# Nanobody design against a bacterial nucleotidyl transferase domain-containing protein

Target sequence: MKAMVFAAGLGTRLRPLTDELPKALVDIGGVPALELVLRRLAAAGVTGAVVNTHHFHEKIAAFLRSKNNFGLRLELSREEAFPLETGGGLKKAAAFFDDGRPFFAYNADVYSELDLRALYAAHLASGALATLAARERPSARRLVFDQNMNLKGREGESSLPGLRPLAFSGIQVVSPSIFSKMTETGVFSVTGVYLRLAAAGEKIKGFEDVSPFWCDIGDLARLETVRRRAAQTGAVK

Starting nanobody, numbered sequentially along the chain: QVQLVETGGGLVQPGGSLRLSCTASGFIKRAQFLTWYRQAPGKQRELVAVIIRDGNVINYTDSVRGRFTISRDNTKNMVYLQMNSLKPEDTAVYYCNVIDDNSWGQGTQVTVSS

Predicted starting complex, target first:
């Protein structure tokens, strides 16, 4: 199995921690965020990954070398001029996903306890183009799903009754057949691709994340919350 | 590399049952996901069922959920598909596969016909 790891974020809300480090290398109880993600992916059976980079790309490369790539086949996708967002970054890395198998896509700034193997098995069983882990939580940017967890739009943009609003957890499984349907170019969000494809009748599914804990490291308060959870559960030994 | 041999196919009446077996040689212990696929005439190969290595995650395509049961025996390197309440729509060649390996066997034919 292969994975895409989104690590090109600027991390401006984590300053001064990110003045000399990329957000992906911010420490969570003695372990960089990127390391936790790669360890989870490896435990789920991932053997190869692409990590996109922008700020401090040489520090990410040096870190991965110092860890012997965690036993993974790792490639870096450097976004030199500017970050391409999730859709642009994924499209740039498309050649890596050449085995016809679904792959994980994982935001490096997410701390999750989701069963990644359950997510992958659900994706295989549905035959979807993409399966988005989504969680019942407050968010300004929730997606709406029908009773069968088919993506139907953004919260507030649909008048259909009976839709469930859920927030994307930053973790997904993607079928490589999506690349032939990715007509967008340049800088774009993969979420926008999914919304367009769902509106055109393509199968984009949600997977409800009911794991005990989820948080991103988007600011210092959230980082502290993640650090306490990781220490409490022993995730950072 | 894993070598895969499917057995247990045959002709059965609607409502009948079959048990498919898959013998896997080689390094099945590396495989996180073991699967059954099927291919009906003129259609693309589709997933039927998936089981992970430790057996605690199982999923099915909607058309077989509640009728088919995937299982595995790691000591014998075997994967099984118990098919109950068979329908004419289940007529296909059935293949087992390991997600981390591109190897495919010849498959086993299942025909559900009155």
């Amino acid at each position: 199995m292969k994975a895409m790891v989104f690590a090109a974020g600027l991390g401006t809300r984590l300053r001064p921690l990110t003045d000399e480090l990329p957000k992906a290398l911010v420490d969570i109880g003695g372990v960089p965020a990127l390391e936790l993600v790669l360890r989870r992916l490896a435990a789920a059976g991932v053997t190869g990954a692409v990590v996109n980079t922008h700020h401090f790309h040489e520090k990410i490369a040096a870190f991965l070398r110092s860890k012997n790539n965690f036993g993974l086949r790792l490639e870096l996708s450097r976004e030199e001029a500017f970050p391409l967002e999730t859709g642009g970054g994924l499209k740039k890395a498309a050649a890596f996903f050449d085995d016809g198998r679904p792959f994980f896509a994982y935001n490096a700034d997410v701390y999750s306890e989701l069963d990644l193997r359950a997510l992958y098995a659900a994706h295989l069983a549905s035959g979807a183009l993409a399966t988005l882990a989504a969680r019942e939580r407050p968010s300004a940017r929730r997606l709406v799903f029908d009773q069968n967890m088919n993506l139907k739009g953004r919260e507030g943009e649909s008048s259909l009754p009976g839709l469930r609003p859920l927030a994307f957890s930053g973790i997904q499984v993607v079928s490589p057949s999506i690349f032939s349907k990715m007509t967008e170019t340049g800088v774009f969000s993969v979420t926008g691709v999914y919304l367009r494809l769902a509106a055109a009748g393509e199968k984009i599914k949600g997977f409800e994340d009911v794991s005990p804990f989820w948080c991103d490291i988007g600011d210092l308060a959230r980082l502290e919350t993640v650090r306490r959870r990781a220490a409490q559960t022993g995730a950072v030994k | 590399q894993v070598q895969l041999v499917e057995t247990g196919g045959g002709l059965v009446q609607p409502g009948g049952s079959l048990r498919l077996s898959c013998t896997a040689s080689g390094f099945i212990k590396r495989a996180q996901f073991l699967t059954w696929y099927r291919q009906a005439p003129g259609k693309q190969r589709e997933l039927v069922a998936v089981i992970i290595r430790d057996g605690n995650v199982i999923n099915y395509t909607d058309s077989v959920r509640g009728r088919f049961t995937i299982s595995r025996d790691n000591t014998k390197n075997m994967v099984y598909l118990q098919m109950n309440s068979l329908k004419p729509e289940d007529t296909a060649v059935y293949y087992c596969n390991v997600i981390d390996d591109n190897s495919w066997g010849q498959g086993t034919q299942v025909t559900v016909s009155s």

Every structure and binding outcome here is a prediction from a modelled interface, not a measurement.

1. The first round makes I99D in the binder's CDR3, where I99 lies against target Y120 and L124 and forms a backbone hydrogen bond with target R101. For this variant, predicted binding deteriorates sharply, and the starting design remains the current lead. No reliable pose emerges. A short, charged side chain probably pays to shed its water beside these aromatic and aliphatic residues while offering little packing in return.

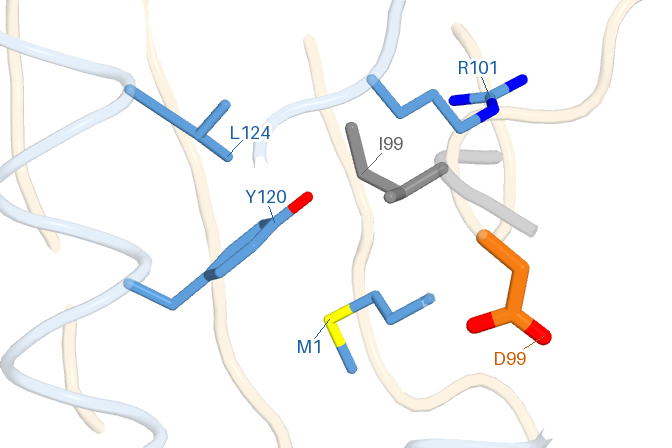
I99D is overlaid on the earlier design's pose, with the old side chain gray, the new one orange, and target M1, R101, Y120 and L124 blue. Throughout, dashed lines are the polar contacts of just the one model drawn; the text goes by what most predictions agree on, which may be fewer bonds.

2. D100N replaces the neighbouring CDR3 aspartate, which hydrogen bonds to the backbone of target M1. The binder bearing D100N is predicted to underperform the current lead by a wide margin, so D100 stays. The variant cannot be placed with confidence. Asparagine keeps nearly the same shape, which suggests that the negative charge matters, perhaps because target R101 is close.

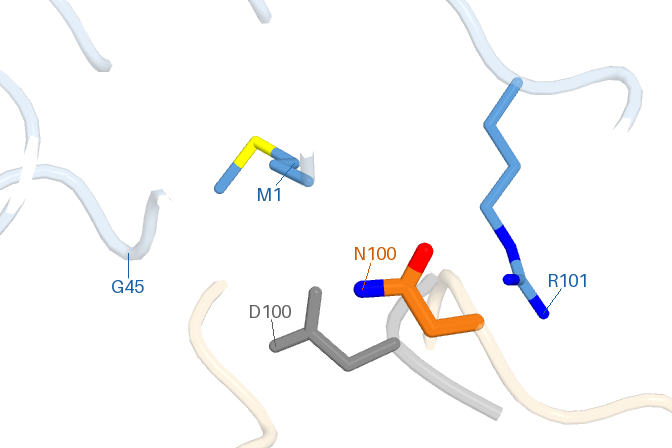
D100N is shown with target M1, G45 and R101.

3. I99M puts methionine in place of the isoleucine that rests on target Y120 and L124. The computed binding verdict is unfavorable, and the current lead is unchanged. The pose is uncertain, but hydrophobicity alone seems insufficient here: flexible methionine may fit less snugly than branched isoleucine.

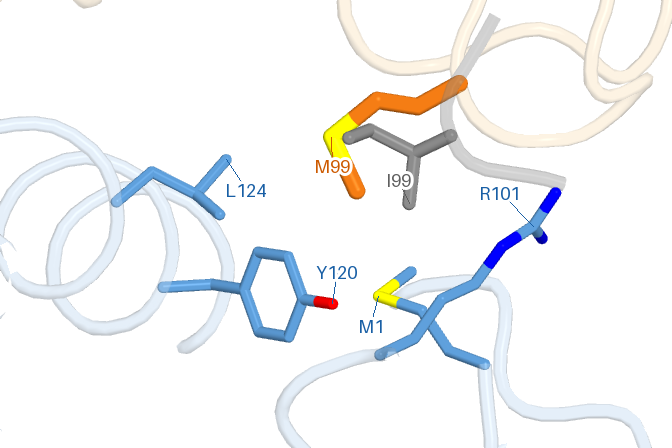
I99M is shown with target M1, R101, Y120 and L124.

4. I99Y exchanges the same isoleucine, with its contacts to target R101, Y120 and L124, for tyrosine. Against the target, this variant is predicted to perform far better than the current lead, and I99Y is carried forward. Y99 keeps the old contacts, adds packing against target R101 and hydrogen bonds to target Y120. A broad, rigid ring with a polar tip probably suits this partly polar patch. The gain comes despite losses elsewhere: binder Q32 leaves target G45, and binder D100 and D101 lose their hydrogen bonds with target M1 and R101, respectively.

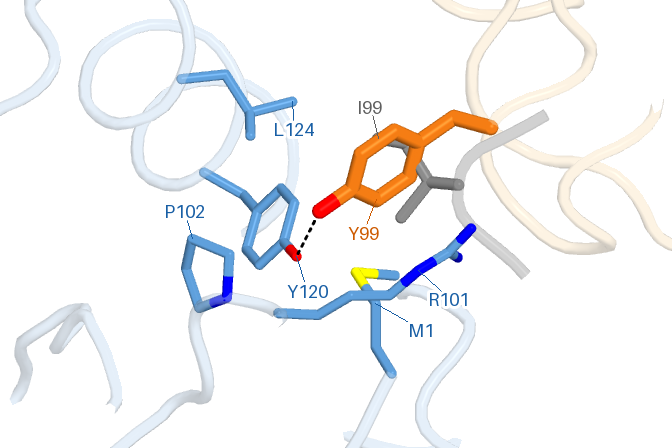
I99Y is shown with target M1, R101, P102, Y120 and L124.

5. Y99R substitutes arginine for the tyrosine that spans target R101, Y120 and L124. In the prediction, the variant behaves as a severely compromised binder, so Y99 is retained. No dependable bound arrangement is found. The likely reasons are the loss of ring packing and a new positive charge beside target R101.

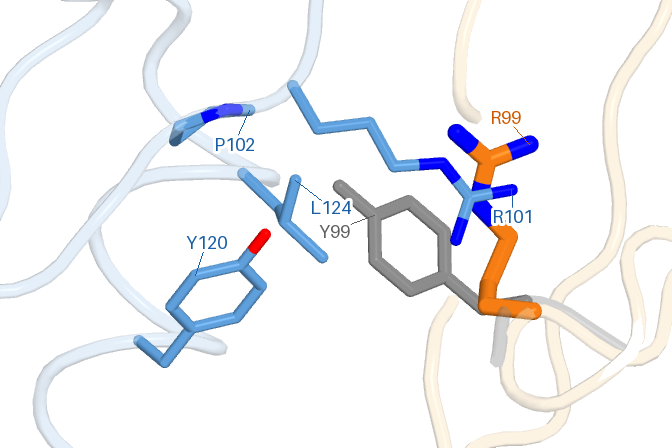
Y99R is overlaid on the earlier design's pose beside target R101, P102, Y120 and L124.

6. D100G removes the side chain of binder D100, which in the current lead makes a backbone hydrogen bond with target R101. For this variant, binding is expected to deteriorate greatly, and the substitution is dropped. Its placement is unresolved. Glycine can still form backbone hydrogen bonds, so the result points, like D100N, to the missing charge. Extra loop flexibility may add to the cost.

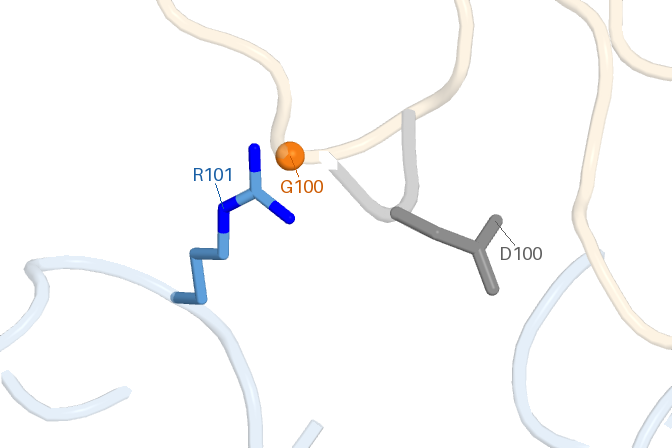
D100G is overlaid on the earlier design's pose beside target R101.

7. I52L changes a CDR2 isoleucine that leans on target R117. The binder bearing I52L is predicted to underperform the current lead, which keeps I52. Leucine still touches R117, so the contacts do not explain the decline.

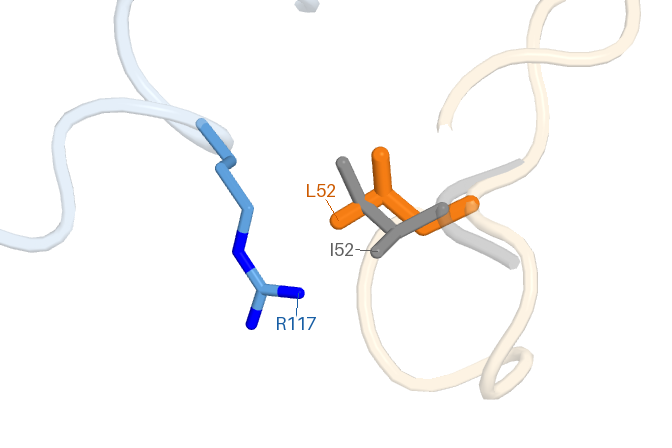
I52L is shown with target R117.

8. This round combines I52V, V57I and D100E. Beforehand, binder I52 touches target R117, binder V57 in CDR2 touches target A118, and binder D100 has its backbone hydrogen bond with target R101. For the three together, the predicted binding verdict is favorable, and all enter the current lead. V52 stays on R117, I57 reaches both R117 and A118, and E100 only grazes R101. The larger residue at 57 may cover the target helix better while glutamate preserves the charge at 100, but no single substitution can be credited.

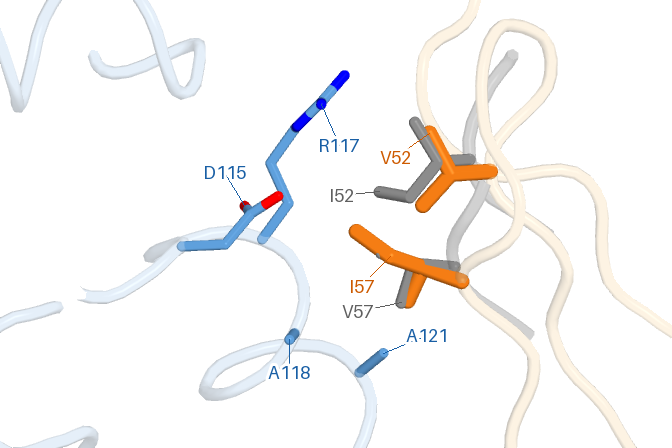
V57I and I52V are shown with target D115, R117, A118 and A121.

9. Y99M replaces the binder tyrosine that contacts target R101, Y120 and L124 and hydrogen bonds to the first two. Against the target, the variant is modelled to perform worse than the current lead and is set aside. M99 still packs against Y120 and L124, but both hydrogen bonds and the R101 packing disappear, and binder F33 loses target A121. Methionine apparently supplies only the nonpolar part of what tyrosine offers.

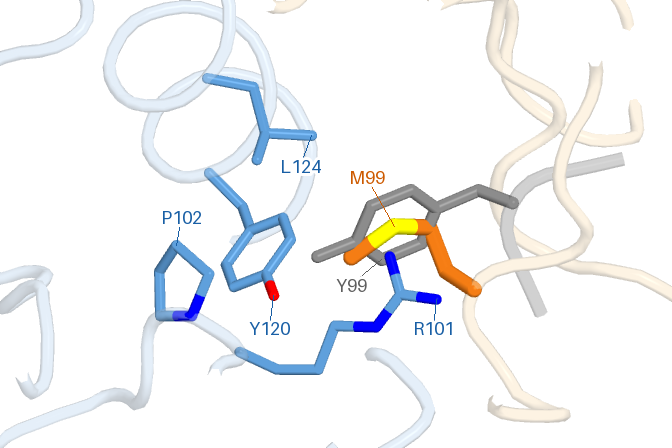
Y99M is shown with target R101, P102, Y120 and L124.

10. N102Y enlarges a CDR3 asparagine that just brushes target R101. This variant is predicted to behave as a weaker binder than the current lead, so N102 stays. Y102 both packs against R101 and hydrogen bonds to it, while binder Q32 gains packing with target A44 and binder F33 loses target A121. The added contacts do not account for the outcome, though accommodating the ring might shift the rest of the interface.

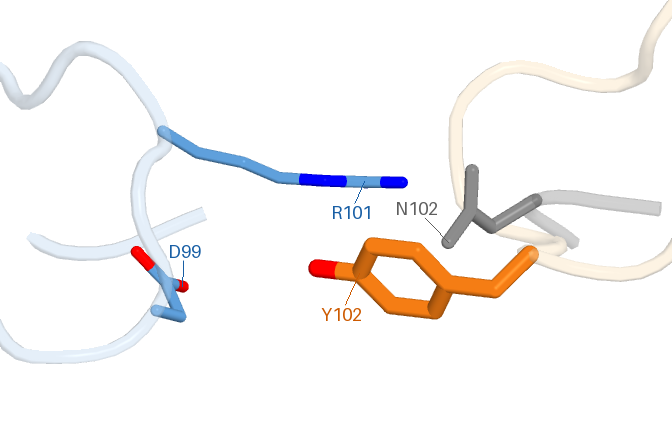
N102Y is shown with target D99 and R101.

11. Q32K, F33Y and V50P are made together. In CDR1, Q32 skims target A43, A44, G45 and R117, and F33 sits among target M1, R117, Y120 and A121. In CDR2, V50 rests on target A121. For this variant, predicted binding falls steeply, and none of the three is kept. There is no trustworthy pose from which to assign a cause. Lysine could repel target R117, the added hydroxyl could crowd the site around position 33, or proline could disrupt the binder's strand.

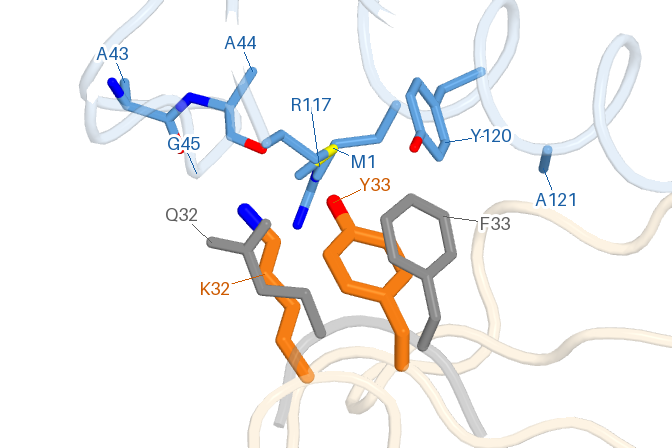
F33Y and Q32K are overlaid on the earlier design's pose beside target M1, A43, A44, G45, R117, Y120 and A121.

12. The next combination is V50I, I57Y and E100A. Binder V50 contacts target A121, binder I57 covers target R117 and A118, and binder E100 lightly touches target R101. The binder bearing all three is expected to fall far short of the current lead and is discarded. Its bound position is uncertain. Larger side chains may not fit where the binder closely approaches the target's alanines, and the charge at 100 is lost again, but these effects cannot be separated.

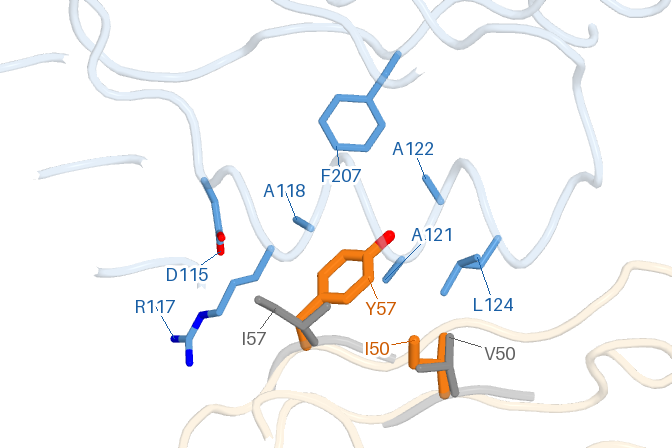
I57Y and V50I are shown with target residues including R117, A118, A121, A122 and L124.

13. I57W, E100Q and N102Y alter the isoleucine over target R117 and A118 and two CDR3 residues at the edge of target R101. The computed binding verdict is strongly unfavorable, and the current lead stands. No convincing complex is obtained. N102Y is already unfavorable alone, and the bulk at 57, the neutral amide at 100, or both may deepen the loss.

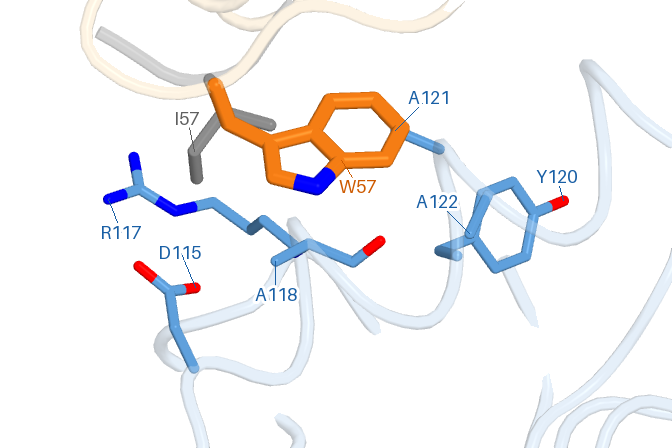
I57W is overlaid on the earlier design's pose beside target D115, R117, A118, Y120, A121 and A122.

14. V52W puts tryptophan in place of the CDR2 valine that touches target R117. Against the target, this variant is predicted to perform better than the current lead and replaces it. W52 keeps R117 and extends to target A44, so the large, flat ring probably helps by bridging two helices. Elsewhere, binder N56 gains a hydrogen bond to target R117, binder T61 meets target A125, and binder E100 hydrogen bonds to the backbone of target M1. Binder L47 loses target A125 and binder Y99 loses its contacts with target R101, suggesting that the whole nanobody settles a little differently.

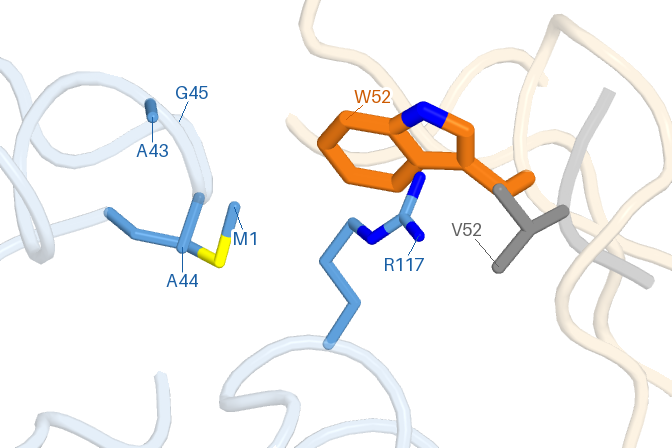
V52W is shown with target M1, A43, A44, G45 and R117.

The best design overall comes from round 14. It carries I52W, V57I, I99Y and D100E relative to the start, has a confidently modelled interface, and is predicted to bind far better than the starting nanobody.

Final sequence: QVQLVETGGGLVQPGGSLRLSCTASGFIKRAQFLTWYRQAPGKQRELVAVIWRDGNIINYTDSVRGRFTISRDNTKNMVYLQMNSLKPEDTAVYYCNVYEDNSWGQGTQVTVSS

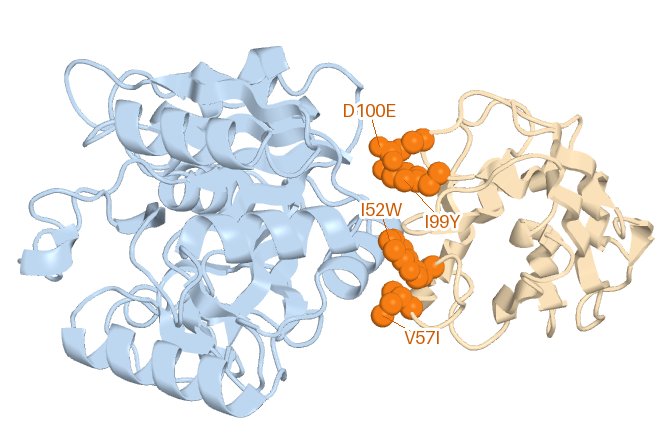
The whole final complex is shown with the target pale blue, the binder pale orange, and the side chains that differ from the start as orange spheres.

The predictions favor a binder that covers the target helix from R117 to A125 with aromatic and compact nonpolar side chains. The clearest preferences are tyrosine at binder position 99, which packs against target Y120 and L124 and hydrogen bonds to Y120, and tryptophan at 52, which spans target A44 and R117. Binder F33, V50 and I57 fill out this surface, supported by L47, N56, N59 and T61, although none of these is tested alone. Binder position 100 appears to need an acidic side chain near target M1 and R101, even though E100 also lies close to the like charge of target D99.

The predictions disfavor aspartate, arginine or methionine at binder position 99, a neutral residue at 100, leucine at 52 and tyrosine at 102. Aromatics at 57, isoleucine or proline at 50, Q32K and F33Y also call for caution, though they appear only in combinations and their individual effects are unknown.